Q: The target is the bacterial molybdopterin synthase sulfur carrier subunit.

Target sequence: MIAVRFFASLRDAVGTAGLDLGSSRMPADLDGLLCVLRERLDGEAYAAITGASVRIAVNQTLVEGNAALTAGDEVAFLPPVSGG

Starting minibinder: SKYAKLYELAKKSPRLFYLAYLLIDFFQRMEEAMEESPEAIREITASVVKSLRKQGLNELANEILRVAGGGEVSKEELKKIREFAVKVLEREAQ

In silico complex, binder last:
């Protein structure tokens, strides 16, 4: 199981603070996670979390690129720093 | 914005970026929970406390637990926690 969290303004854009992804569709990496989220979220929500300035943390550490995922990981989407 | 100092701290390092957004998310969720139920307040408090302890920020985690762990928190108490969180993160930035 992978826990997905949406921080700050992304929580409002998505309409929930998070999702849990079970083993039957567990992604192996961030690219796979985004494919799953594209199926689970509406188009506006998906566009919000895939914005160019959105940062991703795996297990509370910011990552870049297509990080690998394993069961028990937490993935957080963080909006840009603009504050506004 | 009441989060302006946290946003400024978020720019200083990847760790502070994560911590600032974790705290902003907590404060926004707490404001919603204060209008819902004591159970919602306790759940959000337990979640952020666990996250902060994983980051080694035990003093802040303990203060949040002390103030909100019982399921009641005032807007003034939440403001004081936010001010304390800024001071803790400023210390982390040094």
């Amino acid at each position: 199981m992978i826990a997905v969290r949406f921080f700050a303004s992304l929580r409002d854009a998505v309409g929930t603070a998070g999702l849990d992804l079970g083993s039957s569709r567990m992604p192996a990496d961030l690219d796979g996670l985004l494919c799953v989220l594209r199926e689970r979220l509406d188009g506006e929500a998906y566009a919000a979390i895939t914005g160019a300035s959105v940062r991703i943390a795996v297990n509370q550490t910011l990552v870049e690129g297509n990080a690998a995922l394993t069961a028990g990981d937490e993935v957080a989407f963080l909006p840009p720093v603009s504050g506004g | 914005s009441k989060y302006a100092k946290l946003y400024e701290l978020a720019k200083k390092s990847p760790r502070l970026f994560y911590l600032a957004y974790l705290l902003i998310d907590f404060f926004q969720r707490m404001e919603e929970a204060m209008e819902e139920s004591p159970e919602a307040i306790r759940e959000i408090t337990a979640s952020v406390v666990k996250s902060l302890r994983k980051q080694g920020l035990n003093e802040l985690a303990n203060e949040i637990l002390r103030v909100a762990g019982g399921g009641e928190v005032s807007k003034e108490e939440l403001k004081k926690i936010r001010e304390f969180a800024v001071k803790v993160l400023e210390r982390e930035a040094q």

A: All structures and binding effects described here are computed predictions rather than measurements.

Q: What does mutating the binder's glutamate 32 to valine do?

A: Predicted binding is essentially unchanged, so the starting design remains the parent sequence, the one each new variant is made from. Neither version can be placed reliably on the target, leaving no contacts to compare.

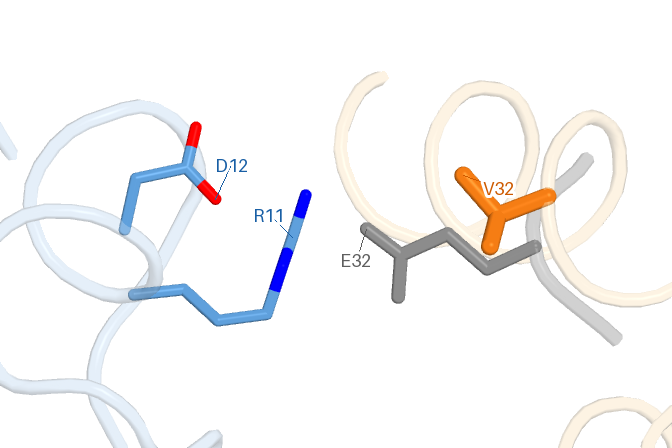
Glutamate 32 to valine, with the old side chain in gray, the new one in orange, and target Arg11 and Asp12 in blue. In every panel, a dashed line is a polar contact in that particular model; only those that persist from model to model count as bonds in the text.

Q: What if that mutation comes with tyrosine 18 to glutamine and arginine 29 to asparagine, all in helix 2?

A: This variant scores below the parent sequence and is dropped. Its placement is also uncertain, so contacts cannot explain the decline.

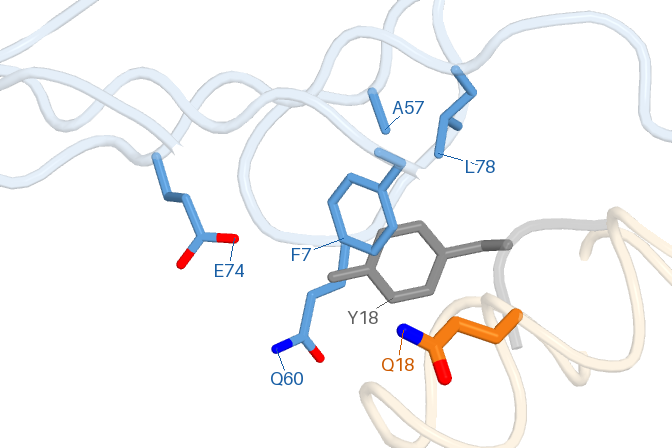
Tyrosine 18 to glutamine, with target Phe7, Ala57, Gln60, Glu74 and Leu78.

Q: How about proline 14 to valine in helix 2, with serine 47 to aspartate and lysine 54 to serine in helix 3?

A: Predicted binding is weaker. There is still no dependable model of the complex, and no single mutation can be blamed.

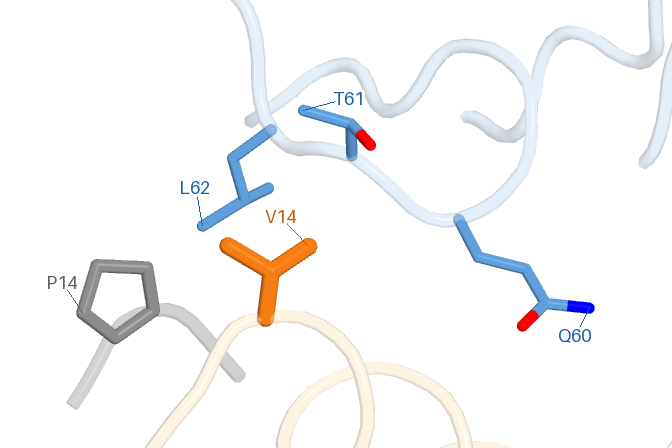
Proline 14 to valine, with target Gln60, Thr61 and Leu62.

Q: And tyrosine 7 to valine, in helix 1?

A: Predicted binding is far stronger, and this becomes the parent sequence. The binder now has a credible position on the target, although its Val7 makes no consistent contact there. The benefit may be indirect, perhaps because a smaller side chain lets the helices settle differently.

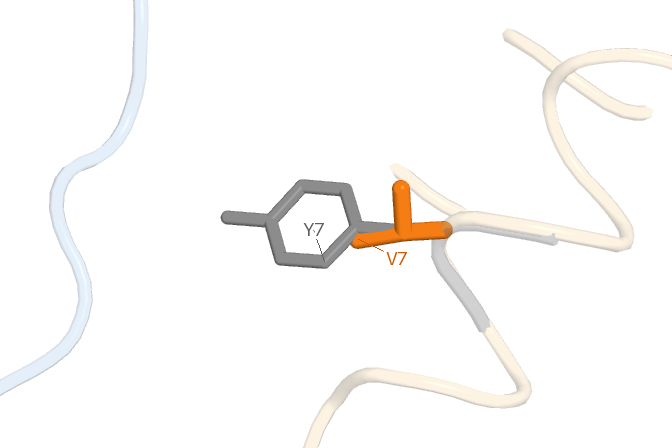
Tyrosine 7 to valine, with the old binder laid onto the new pose and no target residue close enough to draw.

Q: With Val7 in place, what does tyrosine 18 to phenylalanine do?

A: It is expected to reduce affinity. Binder Tyr18 rests against target Ala57 and Gln60; phenylalanine keeps both and adds target Phe7 and Leu78. The hydroxyl seems to matter, though these contacts do not show why.

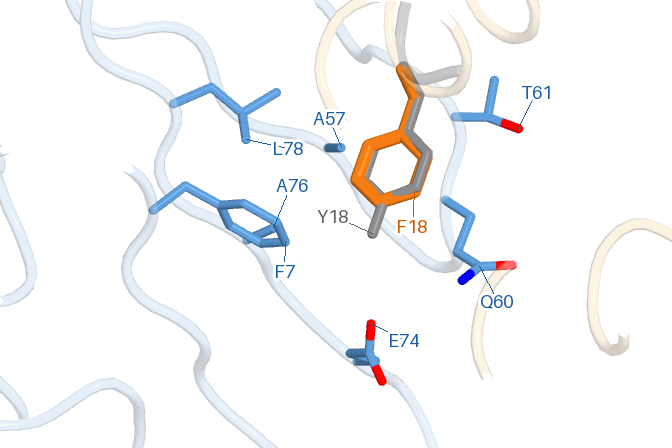
Tyrosine 18 to phenylalanine, with target residues including Phe7, Ala57, Gln60 and Leu78.

Q: What about glutamine 55 to histidine, in helix 3?

A: Predicted binding is much weaker. Binder Gln55 hydrogen-bonds to both the backbone and side chain of target Gln60, whereas histidine keeps the packing and only the side-chain bond. Binder Ser51 also loses its backbone bond to Gln60, while binder Tyr18 gains contact with target Phe7. The ring probably cannot reproduce the amide's bonding geometry.

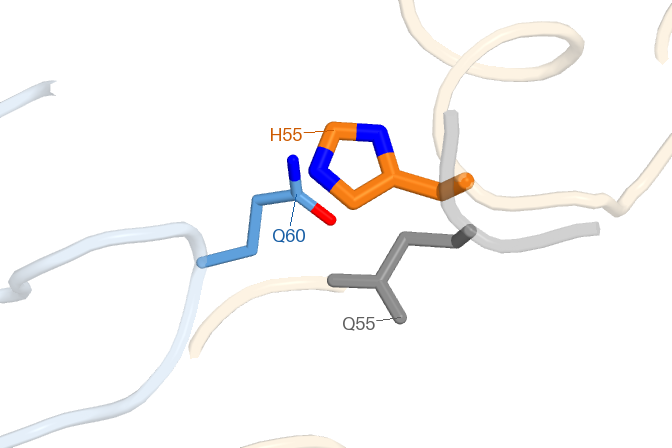
Glutamine 55 to histidine, with target Gln60.

Q: How does proline 14 to leucine fare?

A: It scores far below the parent sequence. Binder Pro14 lies against target Leu62, with a hydrogen bond between their backbones; with leucine, the binder has no reliable placement. Proline's rigidity may shape the start of helix 2 for this contact.

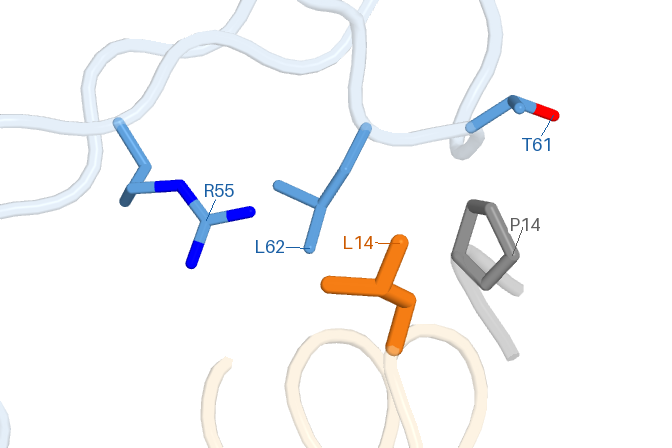
Proline 14 to leucine, with target Arg55, Thr61 and Leu62.

Q: And serine 51 to tyrosine?

A: Predicted binding is reduced. The position trades its backbone hydrogen bond to target Gln60 for contact with target Phe7. Meanwhile, binder Leu22 loses touch with that Phe7, and binder Phe17 with target Leu78, suggesting that the bulky ring displaces existing packing.

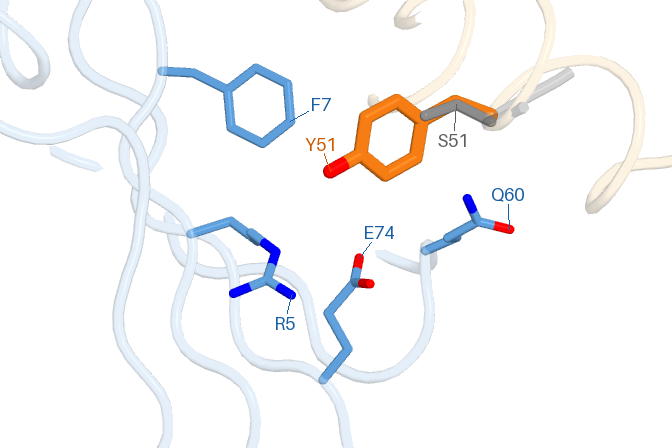
Serine 51 to tyrosine, with target Arg5, Phe7, Gln60 and Glu74.

Q: What comes of combining tyrosine 18 to threonine, tyrosine 21 to tryptophan and serine 51 to leucine?

A: Predicted binding is sharply reduced, and the complex becomes uncertain. In the parent sequence, Tyr21 nestles among target Phe7, Leu78, Pro79 and Val81, while binder Tyr18 and Ser51 both meet target Gln60. Resizing all three may spoil the fit, but their effects cannot be separated.

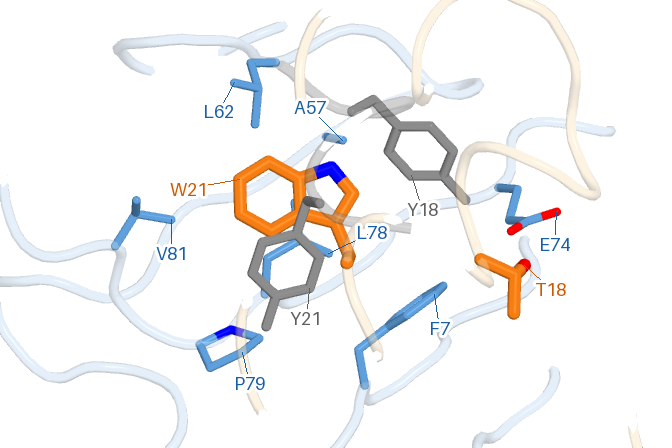
Tyrosine 21 to tryptophan and tyrosine 18 to threonine, with target residues including Phe7, Ala57, Leu78, Pro79 and Val81.

Q: What does arginine 29 to tryptophan do?

A: It is expected to enhance affinity, and it joins Val7 in the parent sequence. Binder Arg29 sits against target Arg11, bringing two positive charges together. Tryptophan keeps the contact and presumably relieves the repulsion. Binder Tyr18 also reaches target Phe7, and binder Ser51 gains a hydrogen bond to target Arg5.

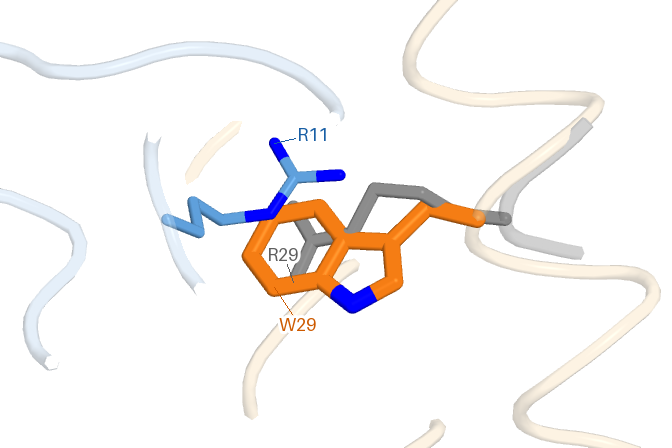
Arginine 29 to tryptophan, with target Arg11.

Q: How about isoleucine 24 to leucine, glutamine 28 to leucine and lysine 54 to aspartate?

A: The variant scores far below the parent sequence and cannot be positioned with confidence. Beforehand, binder Ile24 touches target Val81, binder Gln28 hydrogen-bonds to the backbone of target Ser82, and binder Lys54 forms a salt bridge with target Glu74. Leucine's side chain cannot make that hydrogen bond and aspartate reverses the charge, so either could contribute.

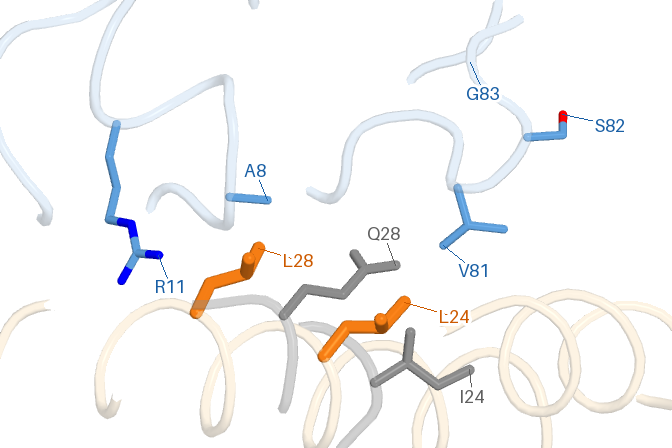
Glutamine 28 to leucine and isoleucine 24 to leucine, with target Ala8, Arg11, Val81, Ser82 and Gly83.

Q: And aspartate 25 to histidine, glutamine 28 to aspartate and lysine 54 to arginine?

A: Predicted binding is far weaker, again without a trustworthy arrangement. Binder Asp25 touches target Phe7, hydrogen-bonds to the backbone of target Ala8 and pairs with the charge of target Arg11. Losing that carboxylate is a plausible cause, though the other mutations also alter residues with polar contacts.

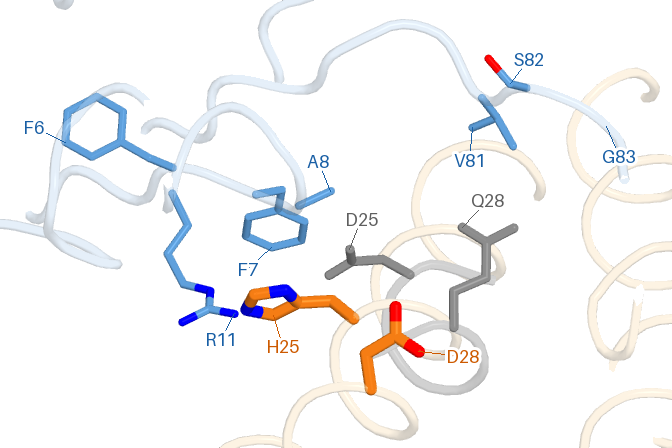
Aspartate 25 to histidine and glutamine 28 to aspartate, with target residues including Phe7, Ala8, Arg11 and Ser82.

Q: What happens with tyrosine 21 to phenylalanine?

A: Predicted binding is weaker. The ring still meets target Phe7, Leu78, Pro79 and Val81, but the hydrogen bond to the Pro79 backbone disappears with the hydroxyl, which likely accounts for the loss.

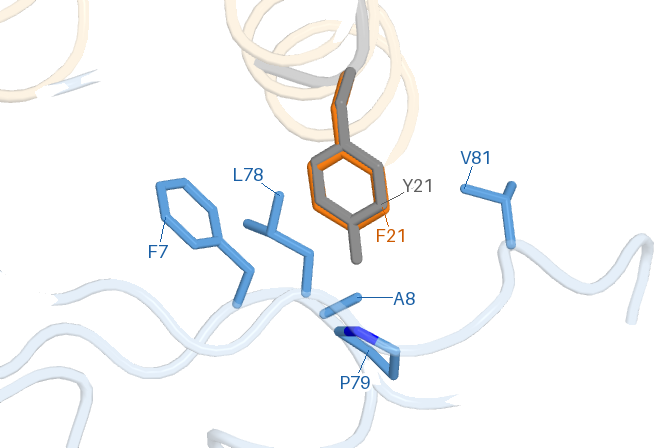
Tyrosine 21 to phenylalanine, with target Phe7, Ala8, Leu78, Pro79 and Val81.

Q: What if that mutation comes with phenylalanine 17 to tyrosine and tryptophan 29 to glutamine?

A: Predicted binding is improved, and all three enter the parent sequence. Binder Tyr17 keeps the old contacts with target Leu62 and Leu78, adds Arg55 and Val81, and hydrogen-bonds to the Pro79 backbone. It may thus replace the bond that binder Phe21 cannot make, although no variant isolates its effect. Phe21 loses contact with target Phe7, while binder Gln29 stays against target Arg11, uncharged like tryptophan.

The binder also shifts, bringing its Val7 and Lys11 onto target Val81 and its Tyr18 onto target Leu78. It gives up backbone bonds to target Leu62 and Ser82 and a contact with target Gly84.

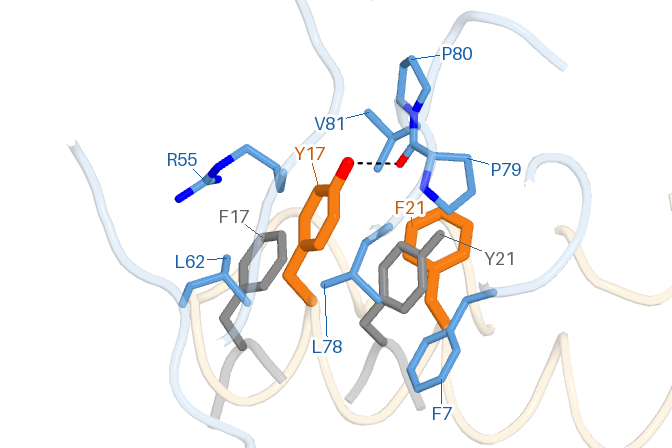
Tyrosine 21 to phenylalanine and phenylalanine 17 to tyrosine, with target residues including Arg55, Leu62, Leu78, Pro79 and Val81.

Q: How does tyrosine 18 to phenylalanine fare in this parent sequence?

A: It is expected to reduce affinity greatly. The ring keeps target Ala57, Gln60 and Leu78 but loses Phe7. The binder moves, so its Tyr17 loses the bond to target Pro79, and its Val7 and Lys11 leave target Val81. Some earlier contacts return, including the salt bridge from binder Lys54 to target Glu74, but apparently do not compensate.

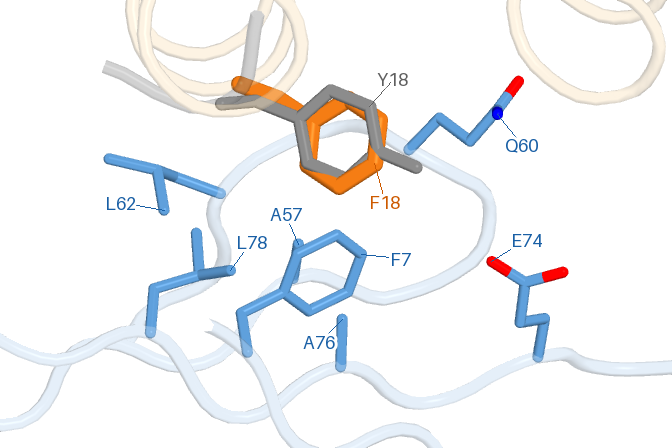
Tyrosine 18 to phenylalanine, with target residues including Phe7, Ala57, Gln60, Glu74 and Leu78.

Q: And leucine 65 to glutamate, in helix 4?

A: Predicted binding is about the same, so the parent sequence stays. Neither side chain makes lasting contact with the target, and a new hydrogen bond from binder Gln28 to target Arg11 brings no evident benefit.

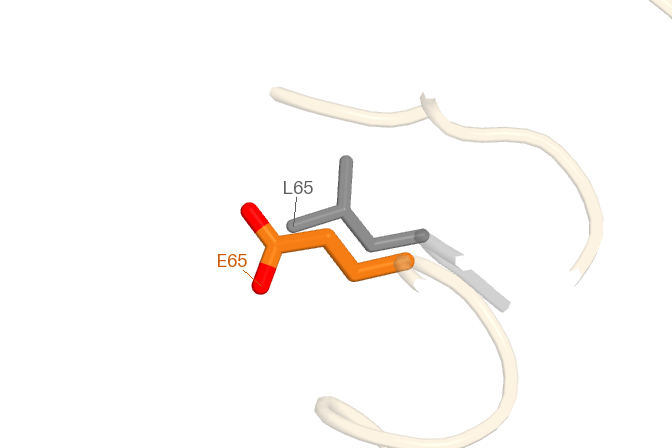
Leucine 65 to glutamate, with no target residue close enough to draw.

Q: Which design is best overall?

A: The one carrying tyrosine 7 to valine, phenylalanine 17 to tyrosine, tyrosine 21 to phenylalanine and arginine 29 to glutamine. It scores far above the start, and its interface is modelled with confidence.

Final sequence: SKYAKLVELAKKSPRLYYLAFLLIDFFQQMEEAMEESPEAIREITASVVKSLRKQGLNELANEILRVAGGGEVSKEELKKIREFAVKVLEREAQ

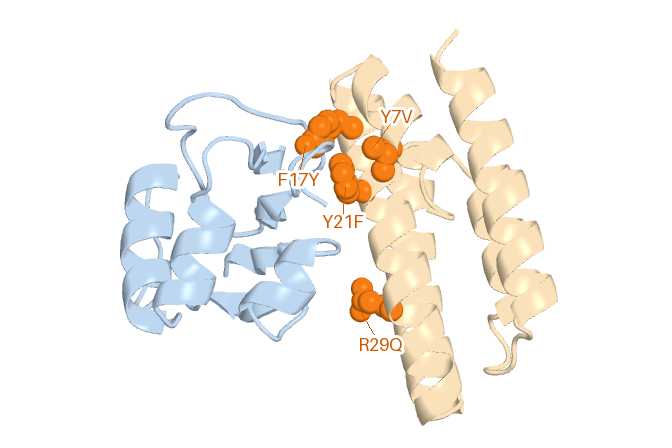
The final complex, with the target pale blue, the binder pale orange and side chains that differ from the start as orange spheres.

Q: What does this target want from a binder?

A: The predictions favor aromatic and nonpolar side chains along helix 2, where Tyr17, Tyr18, Phe21 and Leu22 cover the target patch around Phe7, Leu78 and Val81. They prefer tyrosine at binder position 18, and a hydroxyl from position 17 or 21 that reaches the backbone of target Pro79. Nearby, they favor binder Pro14 against target Leu62, and valine over tyrosine at binder position 7.

Polar contacts flank this patch. Target Arg11 pairs with binder Asp25 and Glu32 and seems best suited by an uncharged residue at binder position 29. Target Gln60 is held by the binder's Gln55 amide, Ser51 backbone and Lys54 side chain. The predictions argue against a positive charge beside target Arg11, bulk at binder position 51, and removing a hydrogen bond to the target's backbone with no new contact to make up for it.